# Nanobody contacts on a DUF465 protein

The target, a DUF465 domain-containing protein from Skermanella aerolata: MTTRSLSADQIGARLRILRDLHRRYDYAADSESGRLYPDGTRLKRLKLSRLAVKDEIAALEGRMMSNAKARTNAVMAAE

The starting nanobody: QVQLQESGGGLVQAGGSLRLSCAASGSISKKAIRGWYRQAPGKQREFVAISHGIIDFYAGSVKGRFTISRDNAKNTVYLQMNSLEPEDTAVYYCNVLGNGVSYWGQGTQVTVSA

The two are predicted to dock like this:
């Protein structure tokens, strides 16, 4: 299997979408917890999904930092 | 390692419908985020839809017309496209994102004639 590399622009666009998705889970969780009779099972699912999106954002941000570090090292080694 | 294969594209008249499929080979995290993107000639790749957990997210231009879904038993994600317009003409790409790794398919052409 061949994994296709993401450009910096593609990573940025992906992160914007993921951050929007995280906000949707935030809103849904806040709305559920503010109901007169919150559904505990639904609220737990919303919070877990929100966490999973946050983890993907962090992993993608970490991948972006690794790529920048590798490029910097290559430039320094060329001197 | 994961390979993605899109299918279901083709030529359709305006107002018609198509259902795209993206079958994955290999192991995909159950927490992976699945999506569809498209790229028209001369334009940049744009977001179409994302499916994660209990929320689906759509680009404004396709909301109400397109529906993302998935079948975990078949390891497949779908895009149901209704009320197609010529402006929907593009190569449609399946995307899976997990642990910062993106997997893309090779794309399937959708052409909508007036």
């Amino acid at each position: 299997m061949t994994t296709r590399s993401l450009s910096a622009d593609q990573i940025g666009a992906r992160l914007r979408i993921l951050r929007d998705l995280h906000r949707r889970y935030d809103y849904a969780a806040d709305s559920e917890s503010g109901r007169l009779y919150p559904d505990g099972t639904r609220l737990k699912r919303l919070k877990l999904s929100r966490l999973a999106v946050k983890d993907e954002i962090a992993a993608l941000e970490g991948r972006m930092m690794s790529n920048a570090k590798a490029r910097t090292n290559a430039v320094m080694a060329a001197e | 390692q994961v390979q993605l294969q899109e299918s279901g594209g083709g030529l359709v008249q305006a107002g018609g419908s198509l259902r795209l499929s993206c079958a994955a080979s290999g192991s995909i995290s159950k927490k992976a985020i699945r999506g569809w993107y498209r790229q028209a000639p001369g334009k940049q790749r744009e977001f179409v839809a994302i499916s994660h957990g209990i929320i689906d997210f759509y680009a404004g231009s396709v909301k109400g017309r397109f529906t993302i879904s998935r079948d975990n038993a078949k390891n497949t994600v779908y895009l149901q496209m209704n009320s197609l317009e010529p402006e929907d003409t593009a190569v449609y790409y399946c995307n899976v994102l997990g642990n910062g790794v993106s997997y893309w398919g090779q794309g399937t052409q959708v052409t909508v004639s007036a």

The site comprised two helical stretches of the target, Arg14 to Tyr25 and Arg45 to Arg63, plus its N-terminal loop. The binder's CDR2 lay around target Tyr25, and its CDR3 ran past target Leu6, Arg14 and Glu56.

Every structure and every verdict on binding here came from prediction, not measurement. Numbering is sequential along each chain, and "the template" means the best design up to that point. Mutated residues are always the binder's, and their contact partners the target's.

## The CDR3 flank and the edge of CDR2

The first design made Ser102→Asn in CDR3, where serine rested against target Leu6. Predicted binding came out level with the template. Asparagine traded that contact for a hydrogen bond to Arg14, apparently an even exchange.

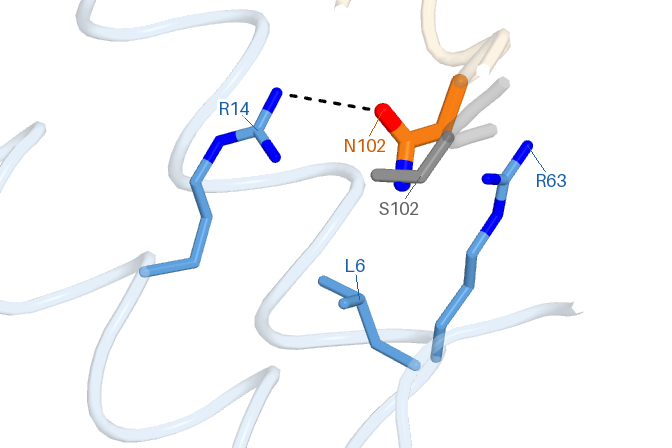
Ser102→Asn near target Leu6 and Arg14, with the old side chain gray, the new one orange and target residues blue. Here and below, any dashes link polar atoms that lie close in one sampled model; some don't hold up in repeat predictions, and the text doesn't count them.

Next came Ser102→Val with Phe57→Leu, replacing a CDR2 ring that lay against target Ile17, Asp20 and Arg24. Carrying both, the binder was unchanged in predicted binding. Leu57 gave up Ile17 while Val102 touched both Leu6 and Arg14, so the changes may have offset each other.

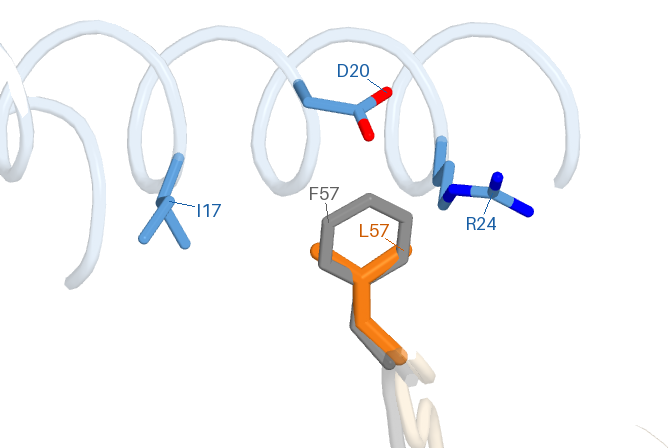
Phe57→Leu beside target Ile17, Asp20 and Arg24.

## CDR2 and CDR3 along the helices

Ile50→Asp and Gly100→Tyr altered a CDR2 contact with target Ile17 and a CDR3 glycine whose backbone hydrogen-bonded to Glu56 and Arg63. Modeling suggested that the binder lost affinity. No reliable pose emerged, but a charge against Ile17 or a ring crowding the helix could have been responsible.

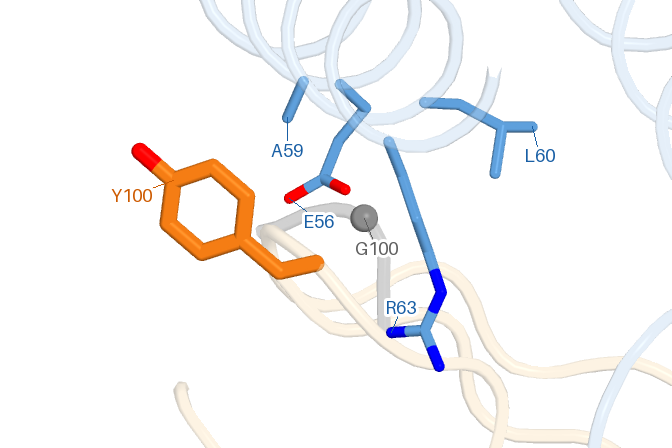
Gly100→Tyr laid onto the template's pose, near target Glu56, Ala59 and Arg63.

Ile54→Val came with Asn99→Trp. Ile54 had leaned on target Arg45 and Leu46, with a backbone hydrogen bond to Tyr25, while Asn99's backbone bonded to Glu56. Engagement with the target likely faded. Without a dependable model, the shorter valine and the bulky tryptophan both remained suspects.

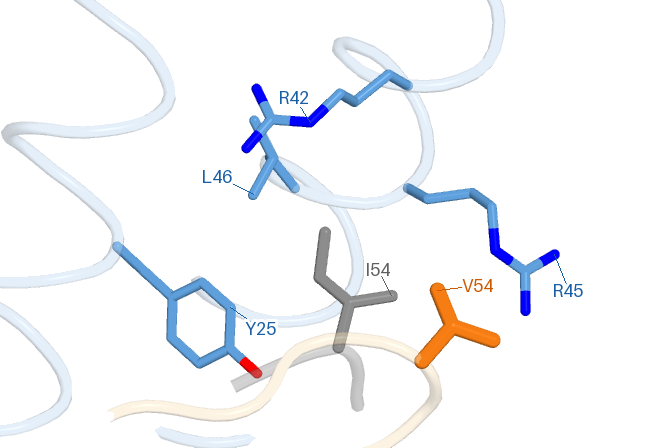
Ile54→Val near target Tyr25, Arg45 and Leu46.

## CDR3 between Arg14 and Glu56

Gly100→Ile, Ser102→Arg and Tyr103→His changed residues that touched target Glu56 and Arg63, Leu6, and Thr3, respectively. The predicted result was a loss relative to the template. The pose was uncertain, though branching at 100 or a positive charge near target Arg14 could plausibly have hurt.

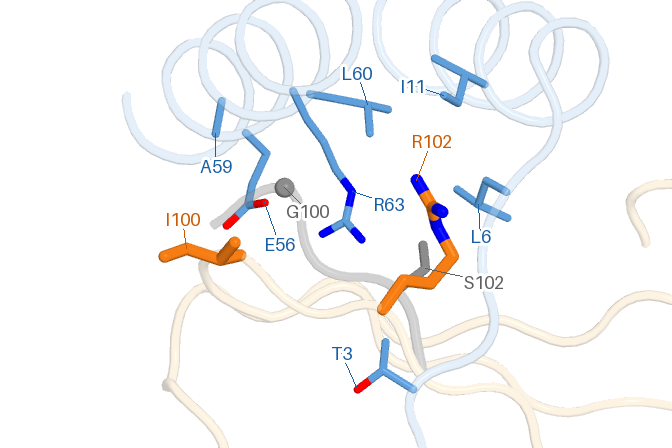
Gly100→Ile and Ser102→Arg laid onto the template's pose, near target Leu6, Glu56 and Arg63.

Leu97→Asp replaced a side chain nestled among target Arg14, Leu18 and Leu60, and Tyr103→Thr removed the ring against Thr3. This binder was impaired in predicted binding and could not be placed reliably. Burying a carboxylate beside two leucines is usually costly, although the threonine may have contributed.

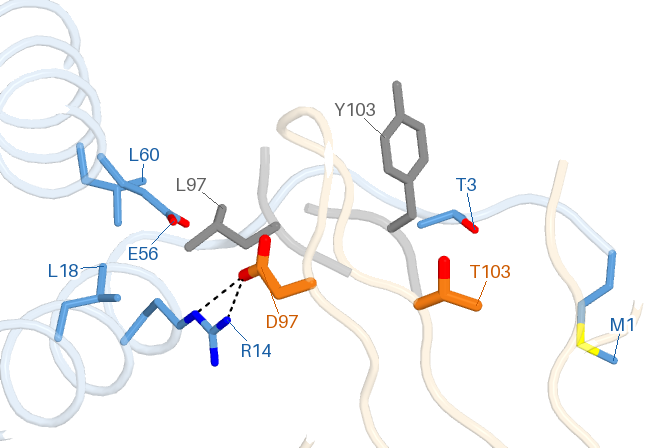
Leu97→Asp and Tyr103→Thr, with target Thr3, Arg14, Leu18 and Leu60.

Leu97→His revisited that pocket, together with Gly100→Ala at the backbone contact with target Glu56 and Arg63. Modeling suggested that the binder retained its affinity. His97 lost Leu18 but hydrogen-bonded to Arg14 and Glu56, perhaps in compensation. Ala100 kept both backbone bonds and settled its methyl against Ala59 and Arg63.

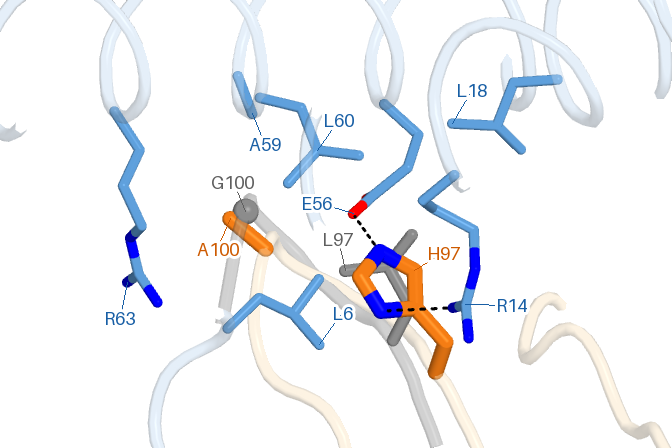
Leu97→His and Gly100→Ala among target Arg14, Glu56, Ala59 and Arg63.

## The face around Leu21 and Tyr25

Phe57→Ile was combined with Gly98→Gln and Asn99→Arg. The phenylalanine had covered target Ile17, Asp20 and Arg24; at Glu56, Gly98 made a glancing contact and Asn99 a backbone bond. Engagement likely intensified, and this design became the template. Ile57 exchanged Ile17 for Leu21, possibly a better hydrophobic fit, and binder Ser102 gained a hydrogen bond to Arg14. Contacts at 98 and 99 were unchanged, and no single mutation could be credited.

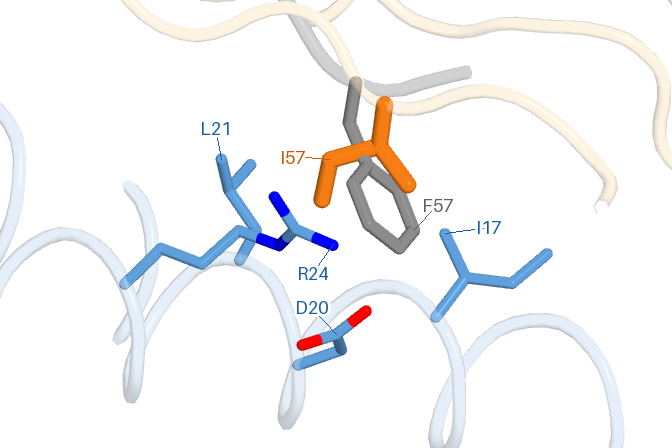
Phe57→Ile beside target Ile17, Asp20, Leu21 and Arg24.

Ile57→Trp altered the new contact with target Asp20, Leu21 and Arg24, while Ser102→Ile replaced a serine that touched Leu6 and bonded to Arg14. Predicted binding fell below the template's. Trp57 reached Ile17 instead of Leu21, and Ile102 lay against Arg14 and Leu60. The large ring may have fitted poorly, but this pair alone could not show that.

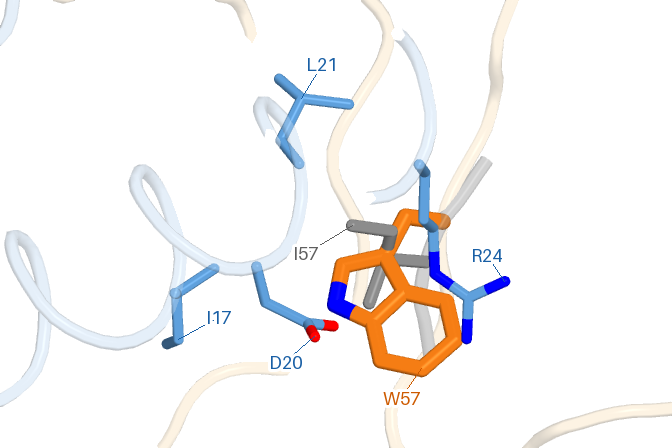
Ile57→Trp beside target Ile17, Asp20, Leu21 and Arg24.

His52→Asn, Ile55→Tyr and Ile57→Leu changed three CDR2 residues that all touched target Leu21. His52 also hydrogen-bonded to Tyr25 and met Ser49 and Val53, while Ile55 lay along Arg24 and Tyr25. The binder was severely impaired in predicted binding, with no trustworthy pose. Leu57 had been tolerated earlier, which pointed toward the lost histidine or the added tyrosine bulk.

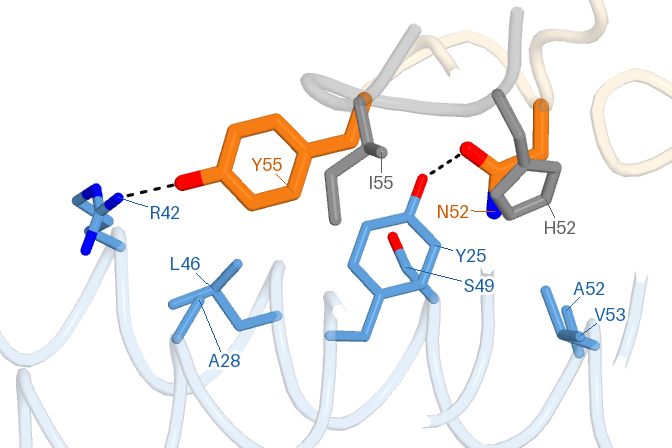
His52→Asn and Ile55→Tyr near target Tyr25, Ser49 and Val53.

## The helix from Arg45 to Arg63

Lys31→Phe changed a CDR1 residue touching target Ala52, and Leu97→Ile one touching Arg14 and Leu18. Modeling suggested that affinity held steady. Phe31 spread over Leu48, Ser49 and Ala52, while Ile97 swapped Leu18 for Glu56. The wider CDR1 contact brought no evident net benefit.

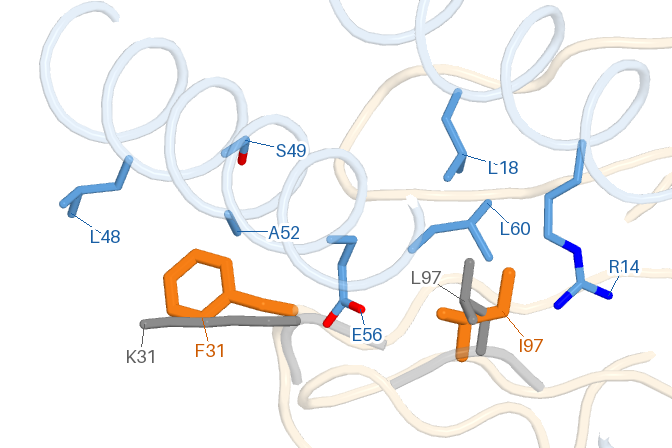
Lys31→Phe and Leu97→Ile, with target Leu18, Leu48, Ala52 and Glu56.

Gly53→Arg, Asn95→Ile and Gly100→Ser involved three hydrogen-bonding residues: the glycine backbones bonded to target Tyr25 and Glu56, respectively, and Asn95 to Arg14. Engagement likely faded sharply. No convincing pose was found. Isoleucine cannot reproduce asparagine's side-chain bond, and Arg53 added positive charge near an arginine-rich surface, so there were several possible causes.

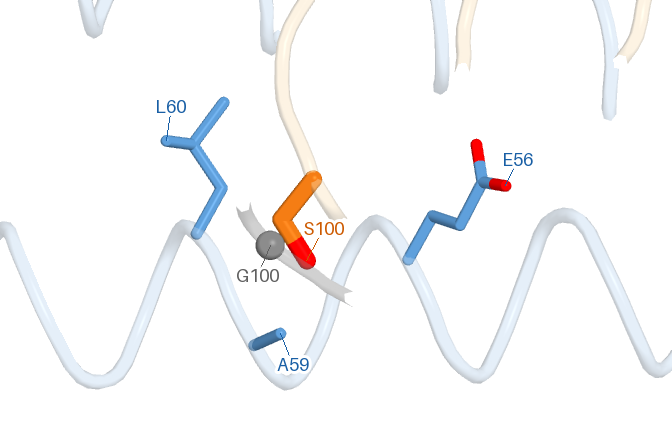
Gly100→Ser near target Glu56, Ala59 and Leu60.

## The Leu46 and Leu6 patches

Ile54→Leu, at the contact with target Leu46, was paired with Ser102→Ile, at the contact with Leu6 and Arg14. The predicted result was a gain, and both mutations entered the template. Leu54 touched Arg45 as well as Leu46 and made a backbone bond to Tyr25. Ile102 gave up serine's hydrogen bond and lay against Leu6 and Arg14, whose long aliphatic stem can suit a nonpolar neighbor.

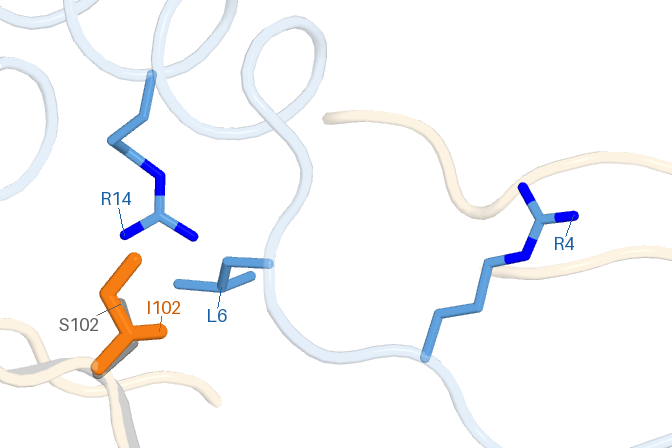
Ser102→Ile near target Arg4, Leu6 and Arg14.

Leu54→Thr, Ile55→Thr and Arg99→Ser followed. The first two residues had covered target Leu21, Arg24, Tyr25, Arg45 and Leu46 between them, and Arg99's backbone bonded to Glu56. This binder was heavily impaired in predicted binding, and its placement was unresolved. Two small polar side chains probably covered the hydrophobic surface poorly, though Ser99 could not be excluded.

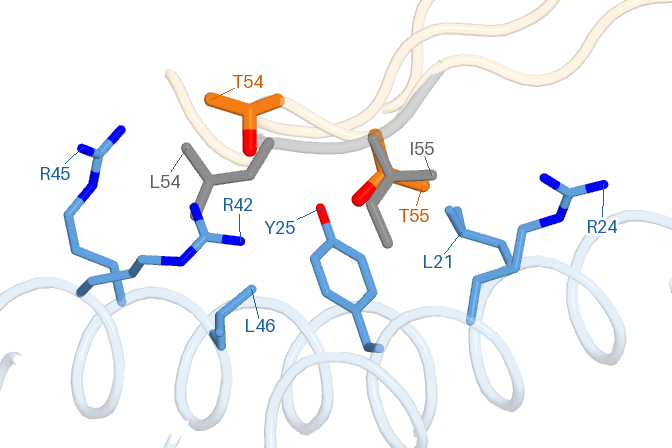
Leu54→Thr and Ile55→Thr laid onto the template's pose, near target Leu21, Tyr25 and Leu46.

Ile102→Ser reverted only the residue lying against target Leu6 and Arg14. Modeling suggested that the binder lost affinity. Serine kept Leu6 and restored the hydrogen bond to Arg14, so nonpolar bulk appeared to be worth more than that bond. This also made Trp57 the likelier liability in the earlier design containing Ile102.

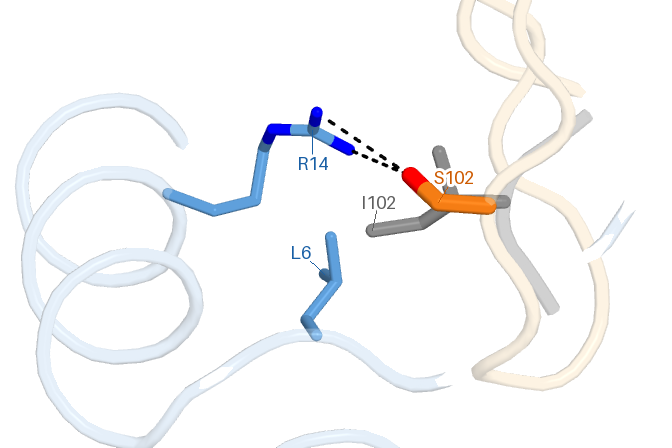
Ile102→Ser beside target Leu6 and Arg14.

## The CDR2 turn and the CDR3 tip

Gly53→Leu added a side chain where glycine only grazed target Tyr25 and Ser49. Engagement likely intensified, and the mutation joined the template. Leu53 sat against Ser49, presumably filling spare room. Around Tyr25, binder Leu54 gained a packing contact and Ile55 a backbone bond, while His52 lost its backbone bond.

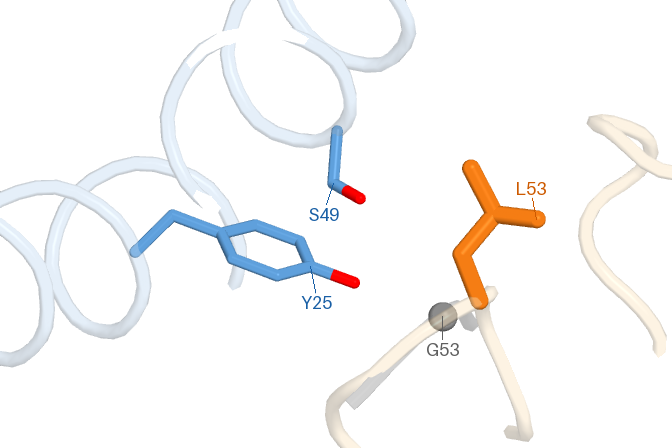
Gly53→Leu beside target Tyr25 and Ser49.

Leu54→Arg replaced the leucine against target Tyr25, Arg45 and Leu46, and Gly100→Lys the glycine bonded to Glu56 and Arg63. Predicted binding dropped relative to the template. The binder adopted a different pose, with Arg54 close to the like-charged Arg45 and Lys100's backbone bonded to Arg14. Charge repulsion and crowding at 100 were both plausible causes.

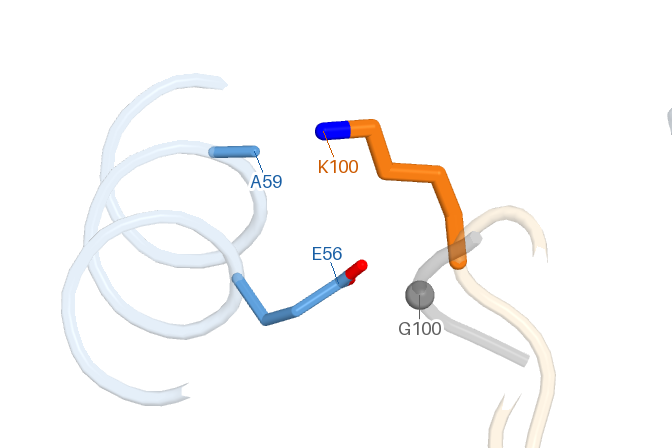
Gly100→Lys near target Glu56 and Ala59, with the template laid onto the variant's pose.

Gly100→Trp changed only the glycine whose backbone held target Glu56 and Arg63. The binder was greatly impaired in predicted binding. There was no reliable pose to inspect, but the indole probably could not fit where the loop ran so close to the helix.

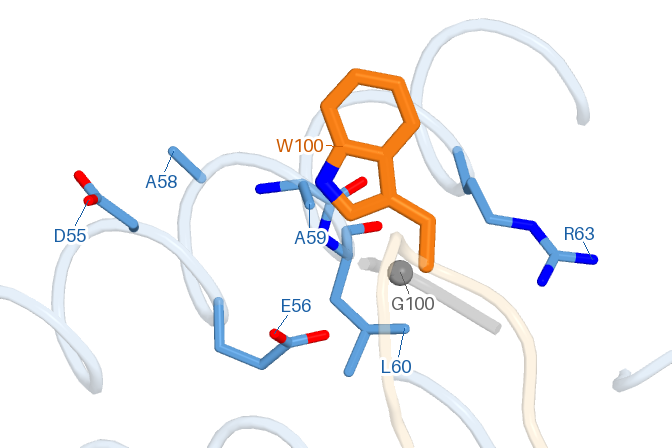
Gly100→Trp laid onto the template's pose, near target Glu56, Ala59 and Arg63.

## What the target wants

The best design overall was the Gly53→Leu variant: QVQLQESGGGLVQAGGSLRLSCAASGSISKKAIRGWYRQAPGKQREFVAISHLLIDIYAGSVKGRFTISRDNAKNTVYLQMNSLEPEDTAVYYCNVLQRGVIYWGQGTQVTVSA

It carried Gly53→Leu, Ile54→Leu, Phe57→Ile, Gly98→Gln, Asn99→Arg and Ser102→Ile. Its predicted binding was far better than the starting nanobody's, although the modeled interface was only moderately confident.

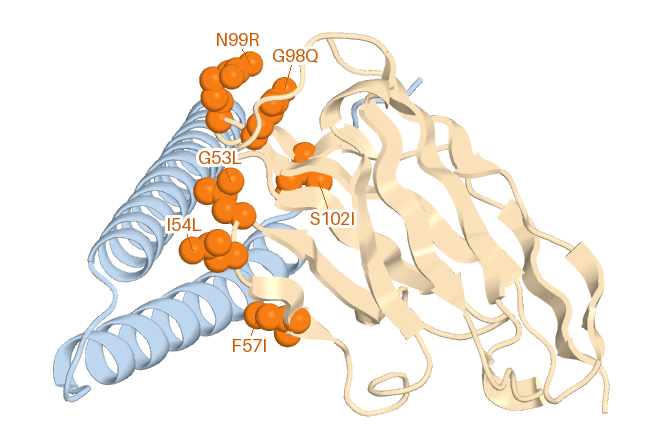
The final complex, with the target pale blue, the binder pale orange and side chains that differ from the start as orange spheres.

The predictions favored an aliphatic CDR2, with binder Leu53, Leu54, Ile55 and Ile57 covering target Leu21, Arg24, Tyr25, Leu46 and Ser49, and binder His52 hydrogen-bonding to Tyr25. In CDR3, they favored isoleucine over serine at 102, against target Leu6 and Arg14. Only Leu53 and Ile102 were supported by single-mutation comparisons.

Binder Tyr37 and Asn95 supplied hydrogen bonds to target Arg14. Position 97 tolerated leucine, isoleucine or histidine, while 100 appeared to need glycine or alanine to keep its backbone against target Glu56 and Arg63.

The clearest thing to avoid was bulk at 100. With less certainty, because the mutations came in groups, the predictions also disfavored aspartate at 50 or 97, arginine at 53 or 54, threonines at 54 and 55, and tryptophan at 57.